A surface that mixes acidic side chains with exposed aromatic and aliphatic ones poses a double problem: a binder must cover the nonpolar groups without burying a charge that has no partner. The target here, a DUF4375 domain-containing protein from Micromonosporaceae, presents such a surface to a nanobody. All structures and binding effects described are computed, and none is measured.

Target: MYEPDKSRTLEEIEDDYWGEPPTDATRLISTAYALHKQPIGALGVEGLRLLISQQIGLEALVPVALDQIERDPLAEGDFYPGDLLDALMRRVPESHWQAHEDQRARVRTVAESLDPEETFDLLYARATEFLSR

Starting nanobody: DVQLQESGGGSVQAGGSLTLSCTASGLIYSRDQMGWYRQAPGKERELIATIVGEIYPYYKDSVQGRFIITRDNTGDNTKSTVTLQMNRLKPEDTAVYYCNTQQYSTFRKTWGQGTRVTVSS

Backbone model:
């Protein structure tokens, strides 16, 4: 498995240029447009969480997010400790995992490492469900 | 310290609705998790719904689409009320329902005393 070039934006990697957001865009939509134009290495935990939750750029972003959660399973965007890991477990479709079994195994390993005494019950419940698949 | 006050349990026929309420007072922060567990006779206590802040709830699959959790926080971190609207109740929803909090920084839990819900066929 190769690493995507983190100096590139999603629109460059996917050859899919969105232009400017609609003038009536919600905050979510406007943010997604802006993040789509950022180098993927610069997205930060919240940028990764948001795009993965919207199922945007998964081929490029899942490996980047895996690096983050392997360093810190509780890496936190805007919502709660581990919300990036939770987005991976909850939002990445089974077809992606079937095409990338090595990435599924990496998420499973991180989920197995969670300490129920040091984890929100929400995250631990999601991990238990993910591991049961 | 956090104190929990629960209300709203009772008996209802299958297909009916009930609303549970839980008010946390003391030092309660919007980033703390609040939620509802239930325990049926002879079963382990199970997580059914949680919410952090006032947005982005979690639901166990068995209640998804039927139960709605909402939360209202005071801005001075002294009071938070979580509400569980339970719709289309089934006999298998019969349980003691426990409100809980889980602190953001320590993950320590505080539990309510429990509220009995009975759903008859």
């Amino acid at each position: 498995m190769y690493e995507p070039d983190k100096s590139r934006t999603l629109e460059e990697i996917e050859d899919d240029y969105w232009g400017e957001p609609p003038t009536d865009a919600t905050r979510l939509i406007s943010t997604a447009y802006a993040l789509h134009k950022q180098p993927i290495g610069a997205l930060g935990v919240e940028g990764l969480r948001l795009l993965i939750s919207q199922q945007i750029g998964l081929e490029a972003l899942v490996p980047v997010a895996l690096d983050q959660i392997e360093r810190d399973p509780l890496a936190e965007g805007d919502f709660y400790p581990g919300d990036l890991l939770d987005a991976l477990m909850r939002r990445v479709p089974e077809s992606h995992w079937q095409a990338h079994e090595d990435q599924r195994a990496r998420v499973r390993t991180v989920a197995e490492s969670l300490d129920p005494e040091e984890t929100f019950d929400l995250l631990y419940a999601r991990a238990t469900e993910f591991l049961s698949r | 310290d956090v104190q929990l006050q629960e209300s709203g349990g009772g008996s209802v026929q299958a297909g009916g609705s009930l609303t549970l309420s839980c008010t946390a007072s003391g030092l309660i922060y919007s980033r703390d998790q609040m939620g509802w567990y239930r325990q049926a006779p002879g079963k382990e206590r199970e997580l059914i719904a949680t919410i952090v802040g006032e947005i982005y709830p979690y639901y166990k699959d068995s209640v998804q689409g039927r139960f709605i959790i909402t939360r209202d926080n005071t801005g001075d971190n002294t009071k938070s009320t979580v509400t569980l609207q339970m719709n289309r109740l089934k006999p298998e929803d019969t349980a003691v329902y426990y409100c809980n909090t889980q602190q953001y920084s320590t993950f320590r839990k505080t539990w309510g005393q429990g509220t009995r819900v009975t759903v008859s066929s």

Numbering is sequential along each chain, without an antibody scheme. Mutations are always in the nanobody, and the starting design is the first lead.

## Trial 1

N100H, Y104F and F107L alter CDR3. Asn100 grazes the target's Asp121, Tyr104 hydrogen-bonds to its Glu76, and both rings rest on its Pro81 and Phe120. Predicted binding is weaker. His100 gains a hydrogen bond to Asp121, but the Glu76 bond and both Pro81 contacts disappear, probably outweighing it.

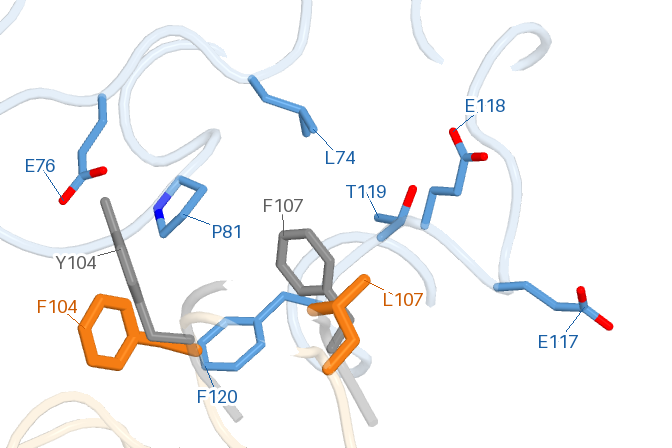
F107L and Y104F near the target's Glu76, Pro81 and Phe120, with old side chains gray, new ones orange and target residues blue. Dashes in these pictures mark polar contacts in a single prediction; the description keeps to bonds found in a majority of the models.

## Trial 2

Q33R, Q102N and Y104N replace two glutamines that hydrogen-bond to the target's backbone around Phe120, along with the tyrosine at its Glu76. Predicted binding is far weaker. No reliable pose emerges; the shorter asparagines may fall short of their partners.

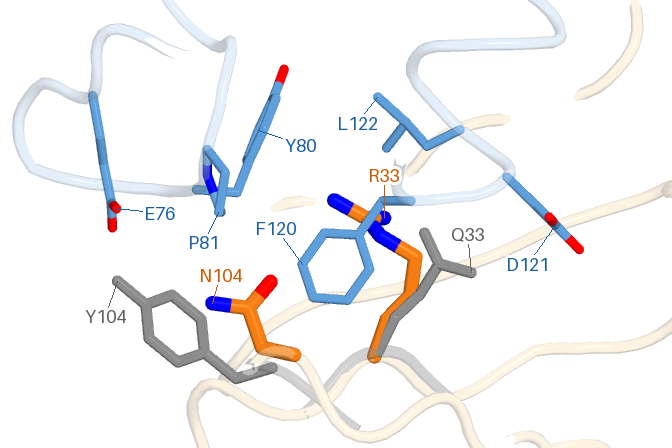
Y104N and Q33R, laid onto the earlier pose, near the target's Glu76, Phe120 and Leu122.

## Trial 3

I55K, Y58R and F107I change a CDR2 residue without steady contacts, a tyrosine on the target's Leu122 and Arg126, and a phenylalanine on its Glu118–Phe120 loop. Predicted binding drops sharply. The pose is uncertain, though losing two packing rings is a plausible cause.

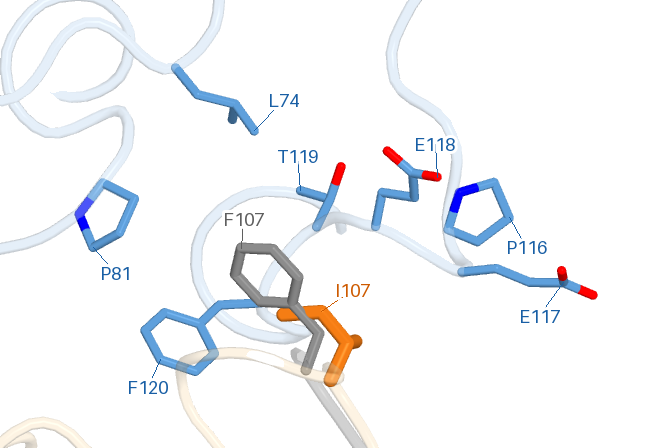
F107I beside the target's Pro81 and Glu118–Phe120.

## Trial 4

Q33A, Y56T and Y104R replace residues touching the target's Leu122, Phe79 and Glu76, respectively. Predicted binding is stronger, and this variant becomes the current lead. Arg104 forms a salt bridge with Glu76 while still covering Pro81 and Phe120. Ala33 keeps only a Phe120 contact and Thr56 has no steady partner, but the nanobody's Thr50, Val52 and Tyr58 gain packing. Charge pairing and a closer CDR2 fit may both contribute.

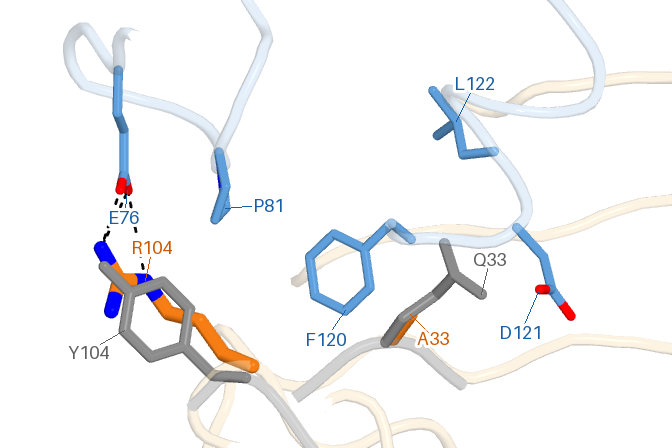
Y104R and Q33A near the target's Glu76, Pro81, Phe120 and Leu122.

## Trial 5

R31S, A33W and T50Y replace an arginine paired with the target's Glu76 and two small residues on its Phe120 and Leu122. The variant has much weaker predicted binding. No pose is dependable, but the two large rings may crowd the interface.

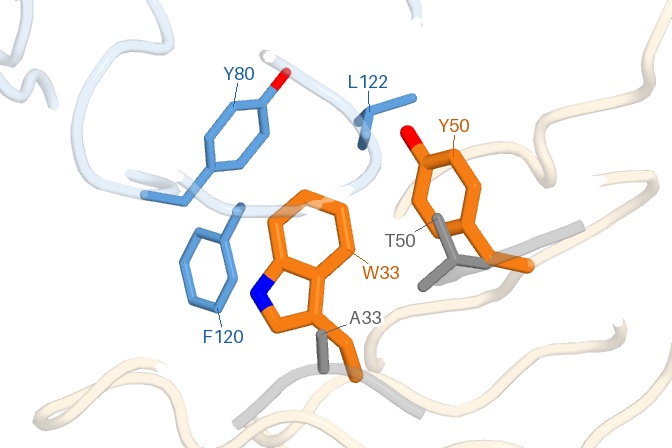
A33W and T50Y near the target's Tyr80, Phe120 and Leu122.

## Trial 6

Y58N, Q103V and R104Y affect a ring lying along the target's Leu122–Glu129 helix, a glutamine brushing its Phe120, and the Arg104 salt bridge. Predicted binding weakens. Asn58 makes only a hydrogen bond to Arg126, and Tyr104 another to Glu76, probably poor exchanges for broad packing and a charge pair.

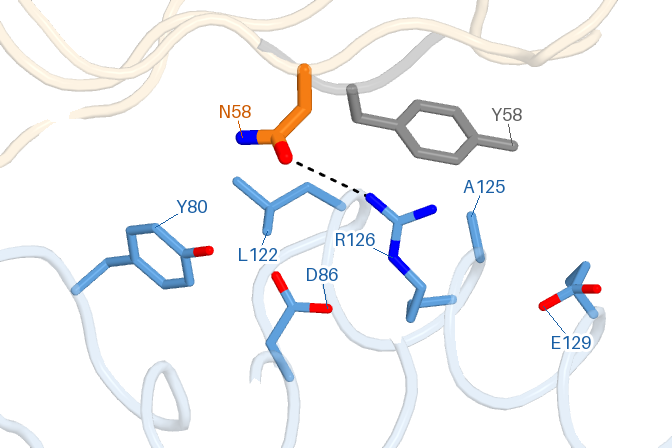
Y58N beside the target's Leu122, Ala125, Arg126 and Glu129.

## Trial 7

R31F, Y58H and F107S change residues contacting the target's Glu76, helix and Glu118–Phe120 loop, respectively. Predicted binding falls steeply. The pose is unresolved; losing a salt bridge and nonpolar surface together may be responsible.

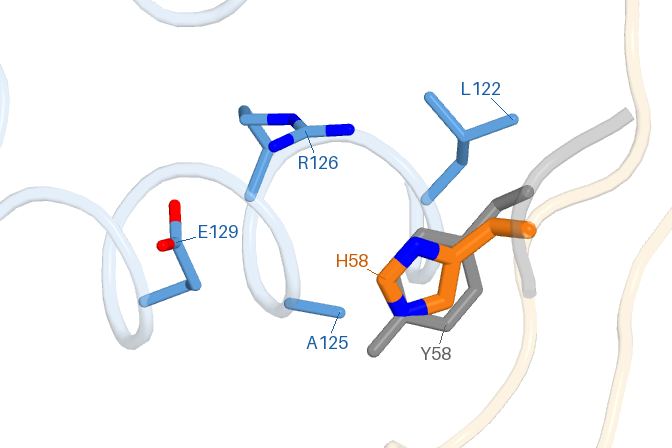
Y58H near the target's Leu122, Arg126 and Glu129.

## Trial 8

R31F, N100R and Q102R replace an arginine paired with the target's Glu76, an asparagine grazing its Asp121, and a glutamine bonded to its backbone. The result is far weaker predicted binding. No convincing pose forms, suggesting that positive charge near Asp121 is not enough to replace the lost interactions.

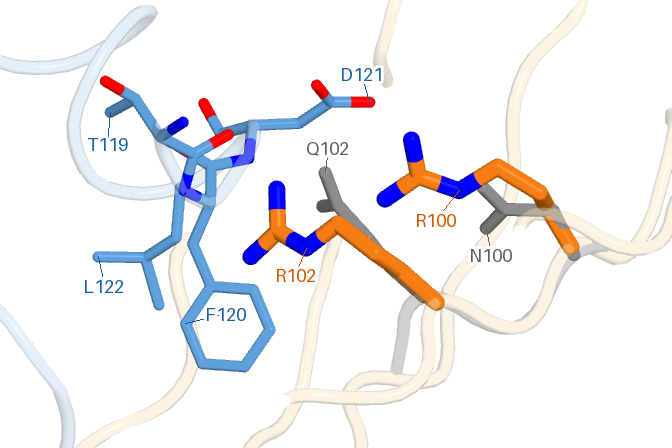
Q102R and N100R, laid onto the earlier pose, near the target's Thr119–Leu122.

## Trial 9

T50F, V52T and R104Y alter residues touching the target's Leu122, Tyr80 and Glu76, respectively. Predicted binding is much weaker. Phe50 now presses against the target's Asp121, Thr52 loses Tyr80, and the salt bridge becomes a hydrogen bond. Shielding a carboxylate with a nonpolar ring may add to those losses.

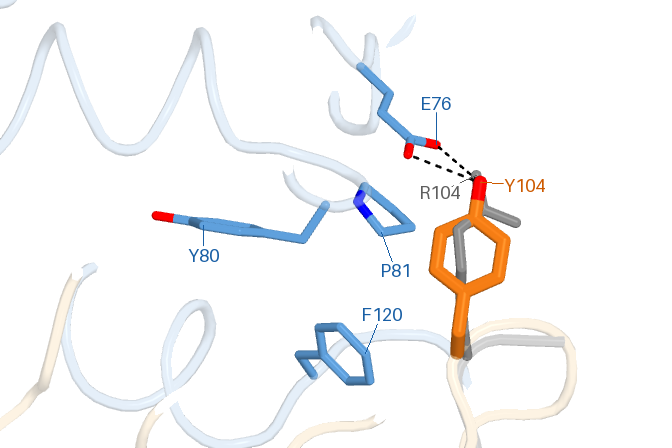
R104Y near the target's Glu76, Pro81 and Phe120.

## Trial 10

I55D, Y58W and Q103G change residues that touch the target's Phe79, lie along its helix and skim its Phe120, respectively. Predicted binding declines. All three replacements keep the same partners, so the contacts do not explain why.

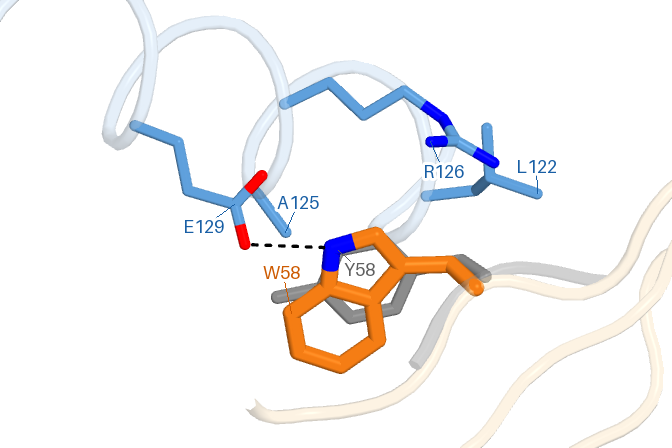
Y58W against the target's Leu122, Ala125, Arg126 and Glu129.

## Trial 11

V52A, G53P and S105R replace a valine on the target's Tyr80 and Phe120 and two residues without steady contacts. Predicted binding weakens greatly. None of the new residues engages the target, so the lost valine packing is a likely contributor.

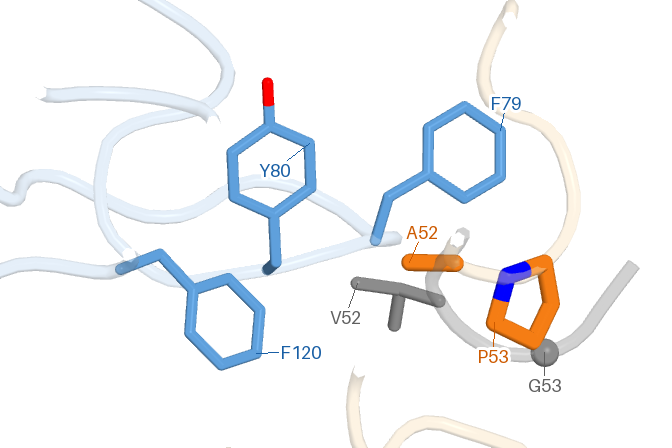
V52A and G53P near the target's Phe79, Tyr80 and Phe120.

## Trial 12

A33M, I55S and R104K alter contacts with the target's Phe120, Phe79 and Glu76, respectively. Predicted binding is essentially unchanged, and the current lead stays. Lys104 preserves the salt bridge, Met33 also reaches Leu122, and Ser55 adds Tyr80. Either cation appears to serve at position 104.

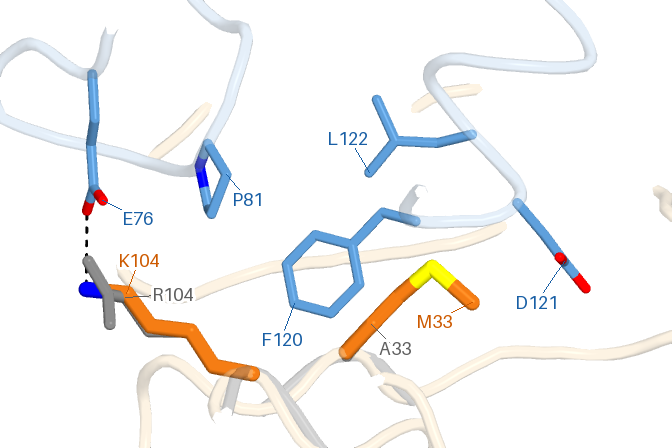
R104K and A33M near the target's Glu76, Phe120 and Leu122.

## Trial 13

A33G, T50R and Y58L replace residues packed on the target's Phe120, Leu122 and helix. Far weaker binding is predicted. Without a trustworthy pose the cause is unclear, though a long, charged arginine seems ill suited to Leu122.

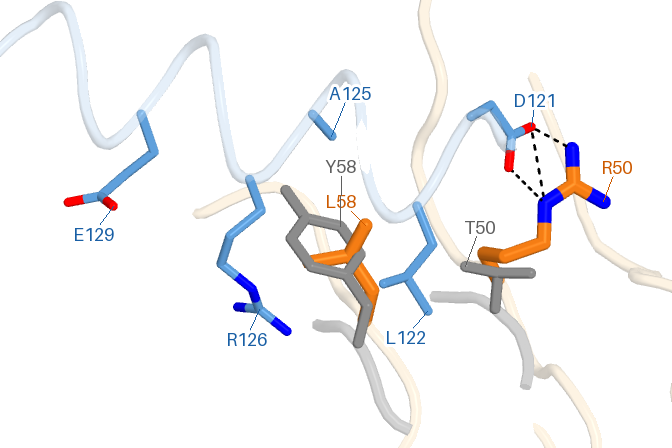
Y58L and T50R near the target's Asp121, Leu122 and Arg126.

## Trial 14

T50W, V52W and Y58D change CDR2 residues covering the target's Leu122, Tyr80 and helix. Predicted binding is greatly reduced. Asp58 pairs with the target's Arg126 but approaches its like-charged Asp86. Both tryptophans add contacts, yet the nanobody's Ala33 and Arg104 lose Phe120, suggesting that the bulk displaces them.

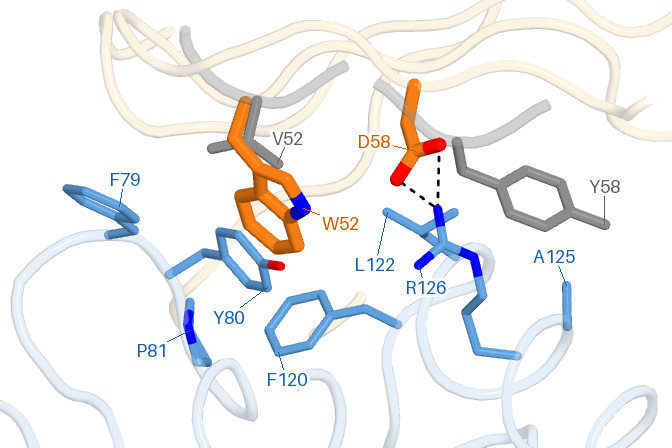
Y58D and V52W near the target's Tyr80, Phe120 and Arg126.

## Trial 15

G53P, P57T and Q103D replace two CDR2 residues without steady contacts and the glutamine brushing the target's Phe120. Predicted binding strengthens, making this the current lead. The Thr57 backbone hydrogen-bonds to the target's Arg126, and neighboring Thr56 gains Tyr80, Leu122 and Arg126, although Tyr58 lets go of Glu129. Moving the proline may reshape the loop favorably.

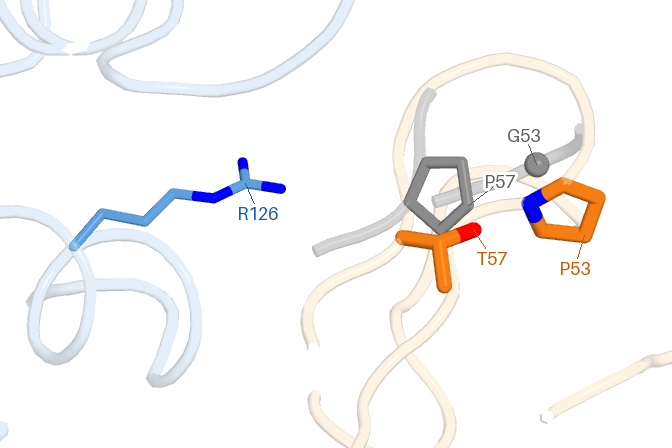
P57T and G53P, with the target's Arg126.

## Trial 16

E54G, I55D and Y58W change a glutamate without steady contacts, an isoleucine on the target's Phe79 and Tyr80, and the tyrosine on its Ala125 and Arg126. Stronger binding is predicted, and the variant becomes the current lead. Trp58 also covers Leu122 and hydrogen-bonds to Glu129, while Val52 gains packing and Asp55 loses contact. I55D and Y58W also appeared in trial 10, so their value may depend on the surrounding loop.

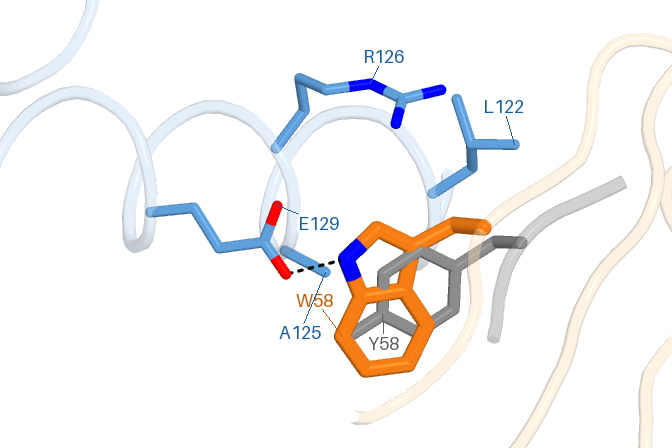
Y58W along the target's Leu122, Ala125, Arg126 and Glu129.

## Trial 17

R31H, D103E and F107Y alter two residues now only grazing the target and the ring spanning its Leu74, Pro81 and Glu118–Phe120. Predicted binding holds roughly steady, so the current lead is kept. Tyr107 loses Leu74 and Pro81 but retains the Glu118–Phe120 contacts, which may matter more.

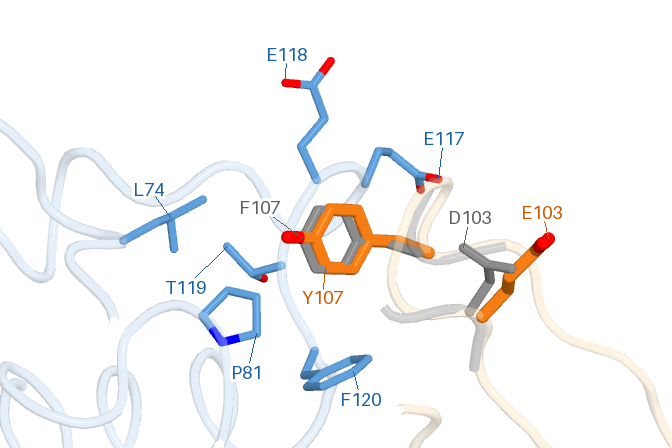
F107Y and D103E near the target's Pro81 and Glu118–Phe120.

## What the target asks of a binder

The best design, from trial 16, carries Q33A, G53P, E54G, I55D, Y56T, P57T, Y58W, Q103D and Y104R. Its predicted binding is far stronger than the starting design's, and its interface is modelled with confidence.

Final nanobody: DVQLQESGGGSVQAGGSLTLSCTASGLIYSRDAMGWYRQAPGKERELIATIVPGDTTWYKDSVQGRFIITRDNTGDNTKSTVTLQMNRLKPEDTAVYYCNTQDRSTFRKTWGQGTRVTVSS

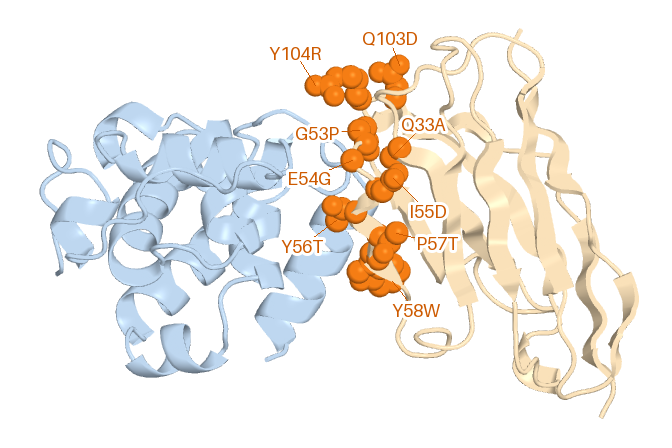
The final complex, with the target pale blue, the nanobody pale orange and side chains differing from the start as orange spheres.

Because mutations came in groups, individual preferences remain inferences. The predictions favor enclosing the target's Phe120 and Leu122 with compact side chains at nanobody positions 50 and 52, alanine or flexible methionine at 33, and an aromatic ring at 107. Along the helix, they favor tryptophan or tyrosine at 58 and a backbone hydrogen bond from 57 to the target's Arg126.

The polar contacts they favor are arginine or lysine at 104 for the target's Glu76, Gln102 for its backbone, and the unchanged Tyr37 and Lys109 for its Asp121. They argue against bulk at 50, tryptophan or arginine at 33, losing the ring at 58 or 107, and an acid near the target's Asp86.